# Substitutions in a minibinder against TPD1 protein homolog 1-like

The target is TPD1 protein homolog 1-like, from Mesangiospermae.

Target sequence: MAATLYVLGLLLLIAFSQDVARAEGRALLQNGACTYEDITISNGVTGKHPSGIPIYSVVILNECDFPCNISNIRLRCGWFTSATLINPNGFRRLQYDDCLVNNGRPLLPGIAVSFHYTAQFLNPLSVSSADISC

Starting binder sequence: NKKEMLKMMIMGMGAQEAFDIAARNGGDLDEEEFIKRMKKMFPLDPINKDLDVDIDEEEFEEMLKEIVEILKKSPKYEAQLELYKEMMKQ

Folding the sequences together gives this model.
């Protein structure tokens, strides 16, 4: 238990370094109107499981203002864990720190994928890569 | 002891992987496939560093084989597998 708390704390610190990587991806902007930085991730407590473990809600949204589809979305997810099952079509682990959104299928503009997970602490999630089609 | 705590943690984190393997294999939890996936998800260098554990590959494989046996014998296994199969249809 204590080791798990420290690991989660360390992963949170690593996850916030991703703002720098996202800025660098923006600087390599293709000639479209959108980048993977137009993917937003909401990740926060929404309730409590009967066991007392927090329930988190995750919403991954394509906020692009132009008609760009965003597909093959990969997240940095660290040691992502959930005590309850998650629909693998929406979100699943591929390997360490590498999770797949929507089975790689495109998110249309304004469309979101959402899921819940249960864990003692928030599991940080951030975009590591995606394909953009305009 | 640290290795027992690691085993419980890995089992909790790996249960959905086991259900996914079984759901795609006619209900049969393929041990080799489970080990292969878990080694990708739990590489030993980060485990030993982040969790302050000293486990080698041979010990880790034995732990994973033990976890497969524990999961197959769990009274909740079949119910969780059926729930996962229903979830996959959505």
């Amino acid at each position: 238990m204590a080791a798990t708390l420290y690991v989660l704390g360390l992963l949170l610190l690593i996850a916030f370094s991703q703002d720098v990587a996202r800025a660098e991806g923006r600087a390599l902007l293709q000639n479209g109107a959108c980048t993977y930085e137009d993917i937003t991730i909401s990740n926060g407590v929404t309730g409590k499981h009967p066991s007392g473990i927090p329930i988190y809600s995750v919403v991954i949204l394509n906020e692009c203002d132009f008609p760009c589809n965003i597909s093959n979305i990969r997240l940095r997810c660290g040691w992502f864990t959930s005590a309850t099952l998650i629909n693998p079509n929406g979100f699943r682990r591929l390997q360490y720190d590498d999770c797949l959104v929507n089975n790689g299928r495109p998110l249309l503009p304004g469309i979101a994928v959402s899921f819940h997970y249960t864990a003692q602490f928030l599991n940080p999630l951030s975009v590591s890569s995606a394909d953009i089609s305009c | 002891n640290k290795k027992e705590m690691l085993k419980m943690m890995i089992m909790g984190m790996g249960a959905q992987e086991a259900f996914d393997i079984a759901a795609r294999n006619g209900g049969d939890l393929d041990e080799e496939e489970f080990i292969k996936r878990m080694k990708k998800m739990f590489p030993l260098d980060p485990i030993n560093k982040d969790l302050d554990v000293d486990i080698d590959e041979e010990e880790f494989e034995e732990m994973l084989k033990e976890i497969v046996e524990i999961l197959k014998k769990s009274p909740k296994y079949e119910a969780q597998l059926e729930l996962y199969k229903e979830m996959m249809k959505q």

All structures and binding effects here are computed, not measured, and reflect how a structure prediction model judges each interface.

## 1. Y84W

Y84W, in binder helix 5, is predicted to be strongly deleterious. The starting tyrosine rests against L85 and P88 in a target loop, whereas the tryptophan mutant cannot be placed reliably on the target. The larger indole may not fit this spot, so aromatic character alone appears insufficient. The starting design remains the incumbent.

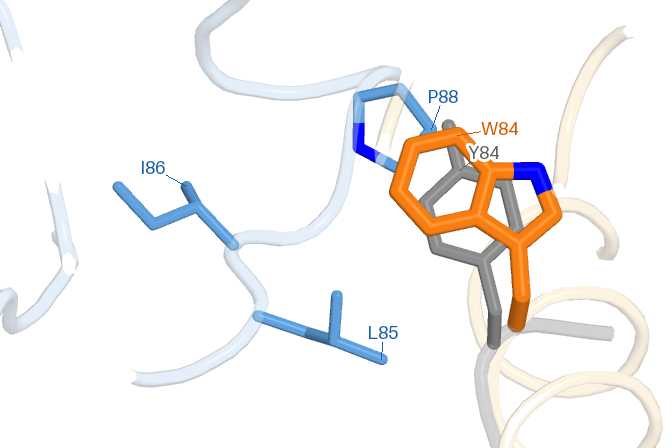
Y84W is shown near target L85, I86 and P88, with the old side chain in gray, the new one in orange and target residues in blue. Each close-up shows one of several predicted models, with close polar atoms joined by dashes; the text counts only contacts that most of the models share.

## 2. Q16V

With Q16V, in binder helix 1, predicted binding is much weaker. Glutamine lies against target L85 and hydrogen-bonds to the backbone of target I86. Valine is shorter and has no polar group to make that bond, which may explain why the model finds no dependable binding mode. Q16 is retained.

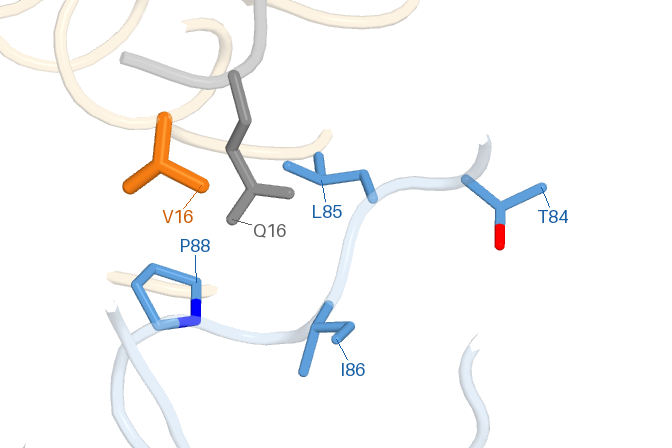
Close-up of Q16V with target T84, L85, I86 and P88.

## 3. F19Y

The predicted effect of F19Y, in binder helix 1, is positive. Both rings contact target L85, and the added hydroxyl makes no evident hydrogen bond to the target, so the contacts do not explain the gain. This mutant becomes the incumbent.

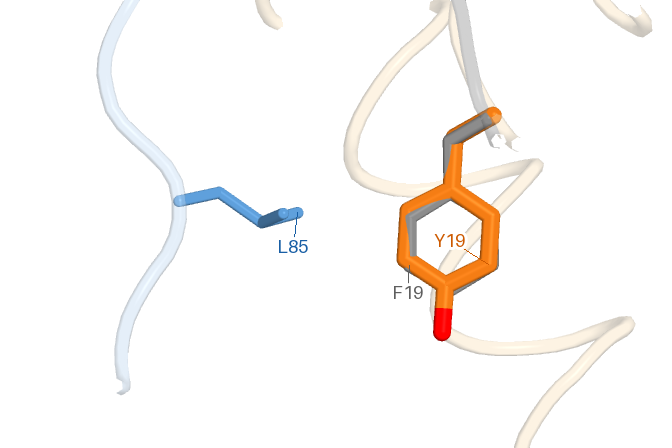
Close-up of F19Y with target L85.

## 4. M88F

M88F, in binder helix 5, makes the design less likely to bind, by the model. Methionine touches target P88, and its backbone hydrogen-bonds to target N89. Phenylalanine preserves both interactions and also presses against N89. The added contact brings no advantage, perhaps because a rigid ring adapts poorly to this loop. The substitution is dropped.

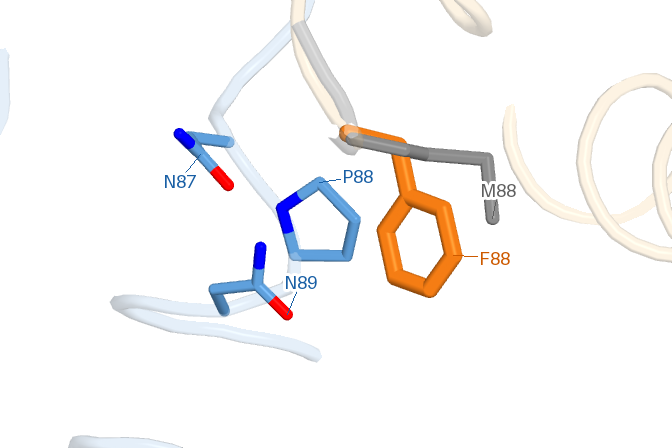
Close-up of M88F with target N87, P88 and N89.

## 5. L83M

L83M, also in binder helix 5, is predicted to be neutral. Leucine and methionine both lean on target L85, suggesting that either nonpolar side chain covers it adequately. The incumbent keeps L83.

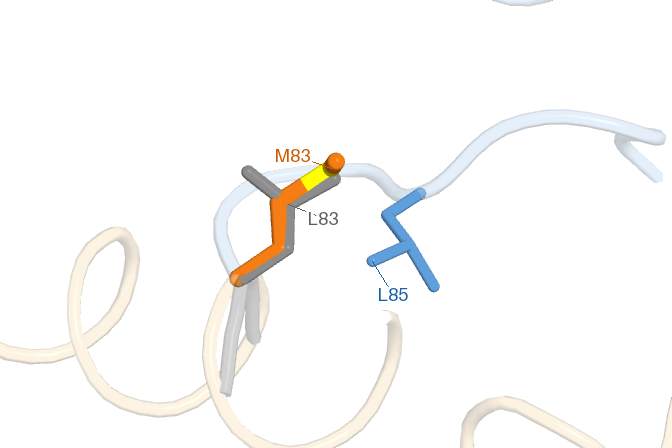
Close-up of L83M with target L85.

## 6. M41K

M41K, in binder helix 2, has a large negative predicted effect. Methionine lies across R93 and Q95 of a target strand. Lysine leaves R93 for target L94, keeps Q95, and takes over the main-chain hydrogen bond to target Y96 from binder K40.

Elsewhere, binder Q16 loses target L85 and binder P43 loses target W79, while binder D50 settles against W79 and the backbones of binder M9 and M13 bond to target T81. Repulsion between the new lysine and R93 plausibly drives this rearrangement. M41 stays.

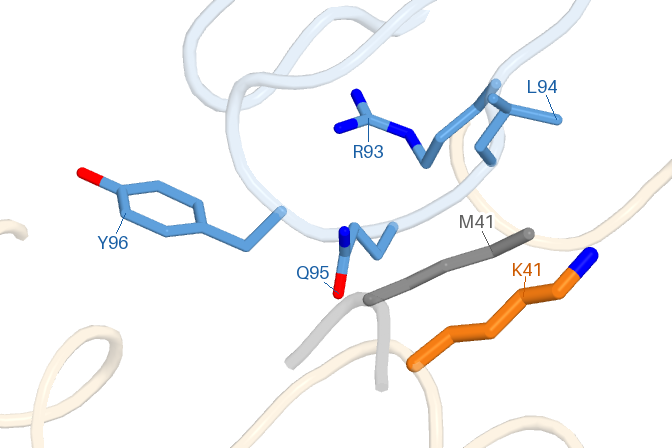
Close-up of M41K with target R93, L94, Q95 and Y96.

## 7. K40R

Predicted binding is essentially unchanged by K40R, in binder helix 2. Arginine keeps the main-chain hydrogen bond to target Y96, contacts target Q95 and adds a hydrogen bond to the backbone of target L94. Binder P43 meanwhile loses contact with target W79. The new bond may be worth little where it competes with water, or that loss may offset it. The incumbent is unchanged.

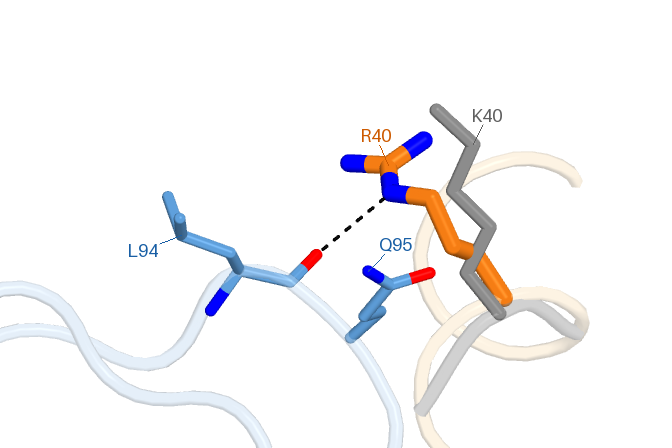
Close-up of K40R with target L94 and Q95.

## 8. M87E

The M87E mutant, altered in binder helix 5, is far less likely to bind, by the model. Methionine runs along target L85, I86 and N87, and its backbone hydrogen-bonds to N87. With glutamate, the position of the binder becomes uncertain. Placing a carboxylate against this largely nonpolar stretch probably costs hydration without supplying a charged partner. M87 is kept.

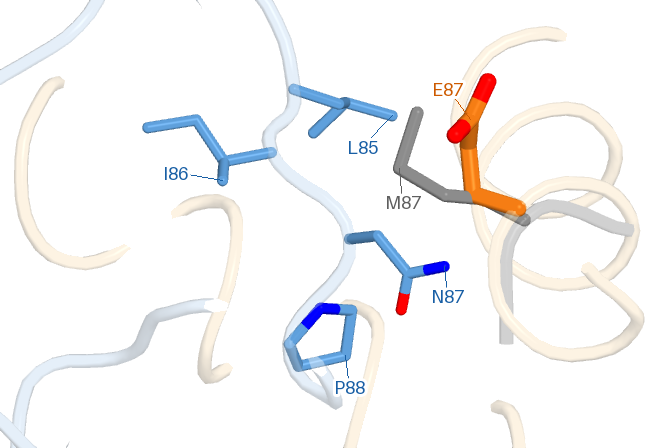
Close-up of M87E with target L85, I86, N87 and P88.

## 9. M88L

M88L, in binder helix 5, has no appreciable predicted effect. Leucine reproduces both the contact with target P88 and the backbone hydrogen bond to target N89, although binder P43 moves off target W79. Read alongside M88F, this suggests that the site accommodates a medium aliphatic side chain more readily than a ring. The incumbent retains methionine.

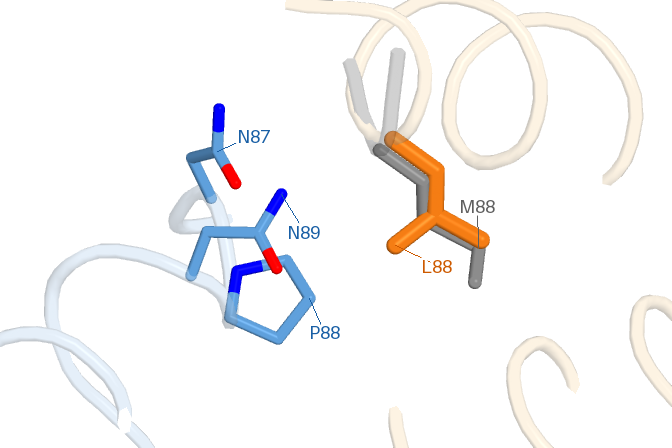
Close-up of M88L with target N87, P88 and N89.

## 10. K40L

K40L, in binder helix 2, is predicted to be neutral. The main-chain hydrogen bond to target Y96 survives the removal of the positive charge. Because lysine, arginine and leucine perform alike, this position seems to contribute chiefly through its backbone. K40 remains.

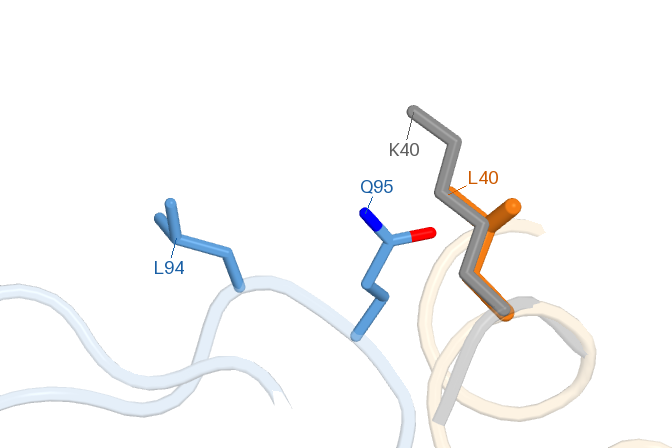
Close-up of K40L with target L94 and Q95.

## 11. K40I/F42Y/P43V/L83F

Predicted binding is weaker for K40I/F42Y/P43V/L83F, which alters binder helix 2, the following loop and helix 5. Binder I40 keeps the main-chain bond to target Y96 and touches target Q95. Binder Y42 still meets target W79 and now contacts and hydrogen-bonds to target R93. Binder V43 holds Y96 but gives up W79, while binder F83 stays on target L85. Binder P46 also leaves W79 as binder L51 reaches it.

Removing a proline may loosen the binder loop, but no single substitution can be blamed. None is carried forward.

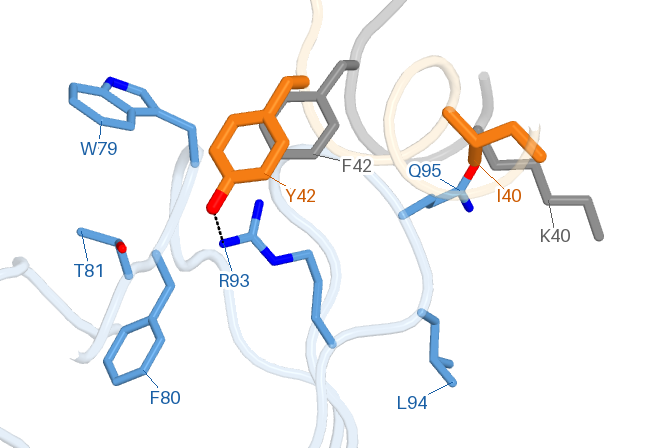
Close-up of K40I and F42Y with target W79, F80, T81, R93, L94 and Q95.

## 12. Q16Y/F42I/P43H/L83I

Q16Y/F42I/P43H/L83I is predicted to be severely deleterious, and the model settles on no reliable complex. In the incumbent, binder Q16 and L83, from helices 1 and 5, flank target L85, while binder loop residues F42 and P43 meet target W79, with P43 also reaching target Y96. Both areas are altered at once. Losing the glutamine's bond to target I86 is a candidate cause, given Q16V, but it is not isolated here. The incumbent stands.

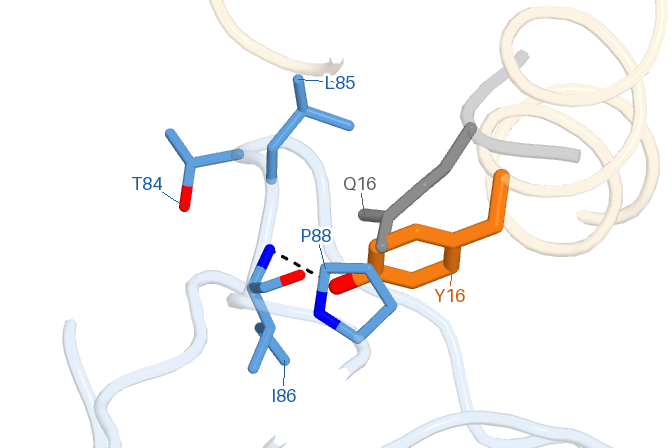
Close-up of Q16Y with target T84, L85, I86 and P88.

## 13. P46V

Predicted binding is stronger with P46V, in binder helix 3. Valine contacts target W79 and Y96, as proline does. The backbone of binder M13 gains a hydrogen bond to target R93, while binder P43 and I47 draw away from W79. Valine supplies a backbone NH and frees the chain from the proline ring, which may let the helix seat better while remaining nonpolar. The mutant, carrying F19Y/P46V, is the new incumbent.

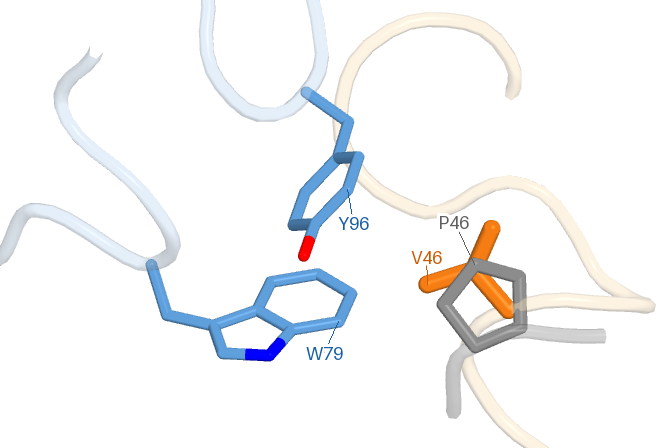
Close-up of P46V with target W79 and Y96.

## 14. Q16N

Q16N, in binder helix 1, has a negative predicted effect. Asparagine still hydrogen-bonds to the backbone of target I86 but, being a methylene shorter, no longer lies against target L85. Binder M9 loses target W79, and binder M13 abandons target R93 and bonds through its backbone to target T81. Binder M41 gains target L94 and a main-chain bond to target Y96.

The penalty is milder than for valine, suggesting that both the amide and the length of glutamine matter. Q16 is preserved.

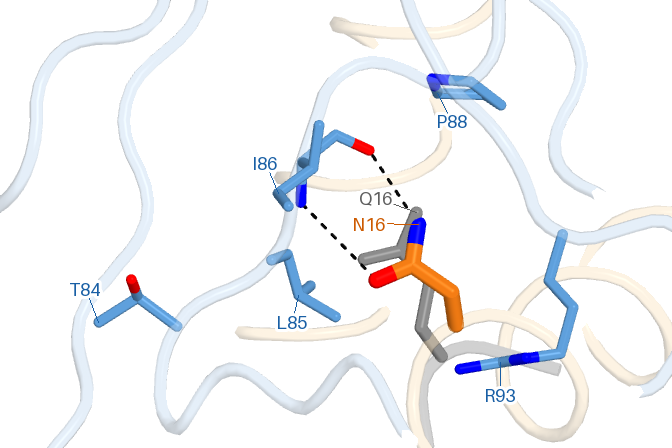
Close-up of Q16N with target T84, L85, I86, P88 and R93.

## 15. Y84R

By the model, Y84R in binder helix 5 is much less likely to bind. The tyrosine ring that spans target L85 and P88 gives way to a flexible, charged side chain, and no trustworthy arrangement emerges. Since tryptophan also fares badly, the site probably needs a ring close to tyrosine in size and shape. The incumbent keeps Y84.

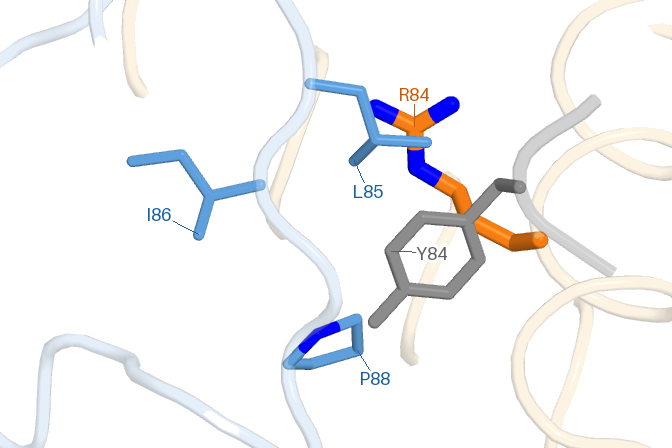
Close-up of Y84R with target L85, I86 and P88.

## 16. M41A

M41A, in binder helix 2, leaves predicted binding about the same. Where methionine covers target R93 and Q95, alanine only grazes them and target W79 and Y96. The backbone bond from binder M13 to R93 disappears, as does a contact between binder M87 and target P88. The methionine side chain thus appears dispensable, which supports charge, more than lost packing, as the problem with M41K. Alanine is not adopted.

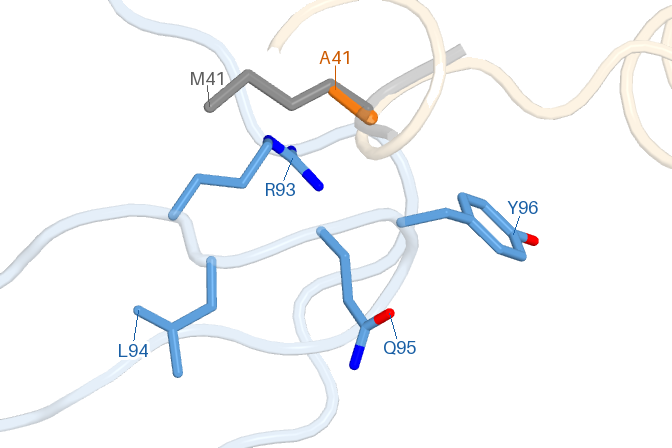
Close-up of M41A with target R93, L94, Q95 and Y96.

## 17. M9D

M9D, in binder helix 1, is predicted to be deleterious. In the incumbent, methionine rests on target W79, whereas aspartate makes no lasting contact with the target. Binder M13 also loses its packing against W79 and target R93, and binder M87 leaves target P88. Binder E17 forms a salt bridge with R93 and binder D50 hydrogen-bonds to W79, but these polar gains apparently do not make up for the lost nonpolar cover. M9 is retained.

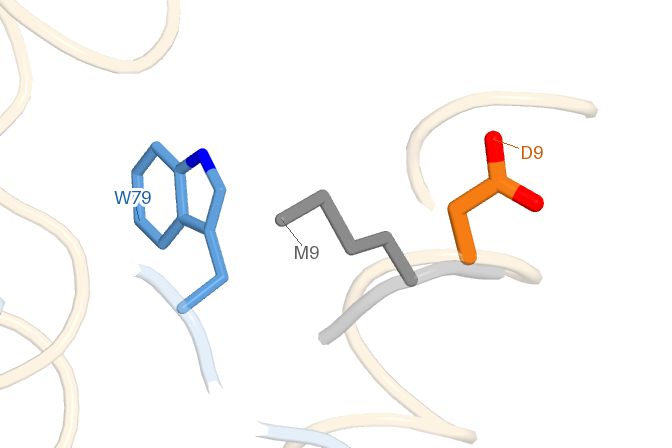
Close-up of M9D with target W79.

## 18. M5I/Y19L/F42Y/V46K

For M5I/Y19L/F42Y/V46K, predicted binding is far weaker. In binder helix 1, neither residue at position 5 consistently engages the target, and L19 still touches target L85. Binder loop residue Y42 remains on target W79. In binder helix 3, K46 keeps W79 and target Y96 and adds a hydrogen bond to Y96.

Binder M41 gains target L94, and binder D50 contacts and hydrogen-bonds to W79, but binder M9 and M13 both lose W79, and M13 also slips off target R93. This retreat of helix 1 resembles that seen with M9D and may underlie the decline, although the responsible substitution is unknown. The set is discarded.

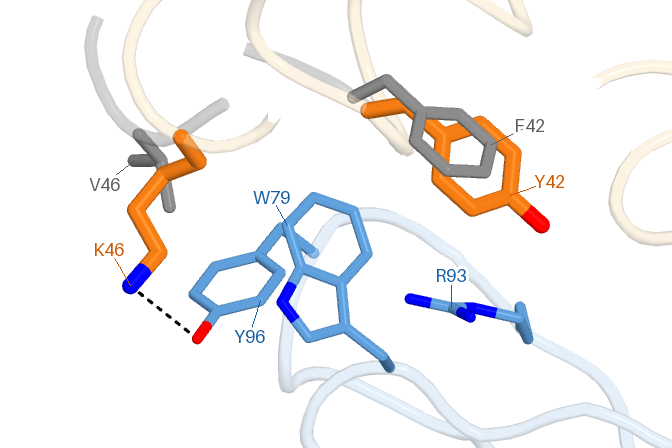
Close-up of V46K and F42Y with target W79, R93 and Y96.

## 19. M9F/M41F/I47V/L51F

M9F/M41F/I47V/L51F is predicted to be beneficial. In binder helix 1, F9 keeps target W79 and extends to target T81. In binder helix 2, F41 spans target R93, L94 and Q95. In binder helix 3, V47 and F51 both sit against W79, which their predecessors only brush, and D50 now contacts and hydrogen-bonds to it. Binder M13 loses T81 and its backbone bond to R93, and binder K40 loses Q95.

Fuller enclosure of the W79 indole is a plausible source of the gain, though no substitution can be credited individually. This mutant becomes the incumbent.

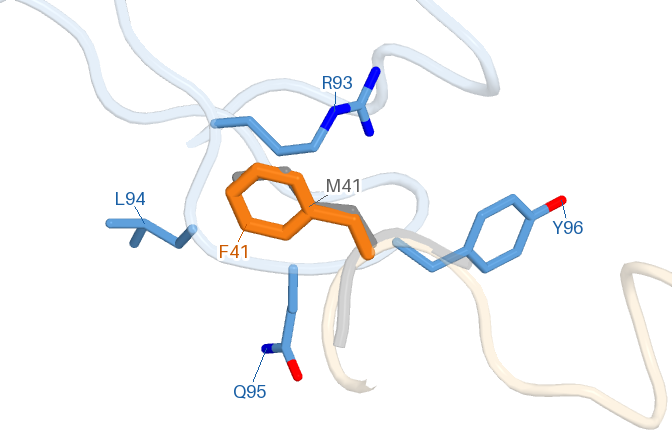
Close-up of M41F with target R93, L94, Q95 and Y96.

## Final design

The best design carries M9F/F19Y/M41F/P46V/I47V/L51F. Its predicted binding is much stronger than that of the starting design, and its interface is modelled with confidence.

Final binder sequence: NKKEMLKMFIMGMGAQEAYDIAARNGGDLDEEEFIKRMKKFFPLDVVNKDFDVDIDEEEFEEMLKEIVEILKKSPKYEAQLELYKEMMKQ

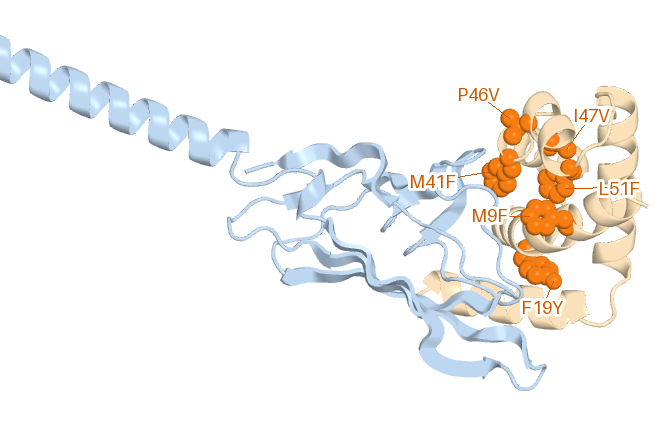
The final complex is shown with the target in pale blue, the binder in pale orange and side chains that differ from the start as orange spheres.

## What the predictions favor

On the target loop from L85 to N89, the predictions favor binder Q16, Y84 and M87, where every replacement tried is predicted to weaken binding. Position 16 appears to need an amide that reaches the backbone of target I86 while covering L85. Position 84 suits a tyrosine ring across target L85 and P88, and position 87 a flexible nonpolar chain. Tyrosine is preferred to phenylalanine at binder position 19, while leucine and methionine serve equally at 83 and 88.

Around target W79, the predictions favor aromatic and aliphatic cover from binder F9, M13, F42, V46, V47 and F51, with a hydrogen bond from D50. Binder P43 and V46 meet the nearby target Y96. Along the target strand from R93 to Q95, binder position 41 accepts an uncharged residue, with phenylalanine in the best design. Binder position 40 tolerates varied side chains while its backbone bonds to Y96.

The predictions argue against an acid at binder position 9 or 87, a positive charge at 41 or 84, a bulkier ring at 84, phenylalanine at 88 and a shorter side chain at 16. An added hydrogen bond or salt bridge is no guarantee of stronger predicted binding, particularly when nonpolar contact with target W79 or L85 is lost along the way.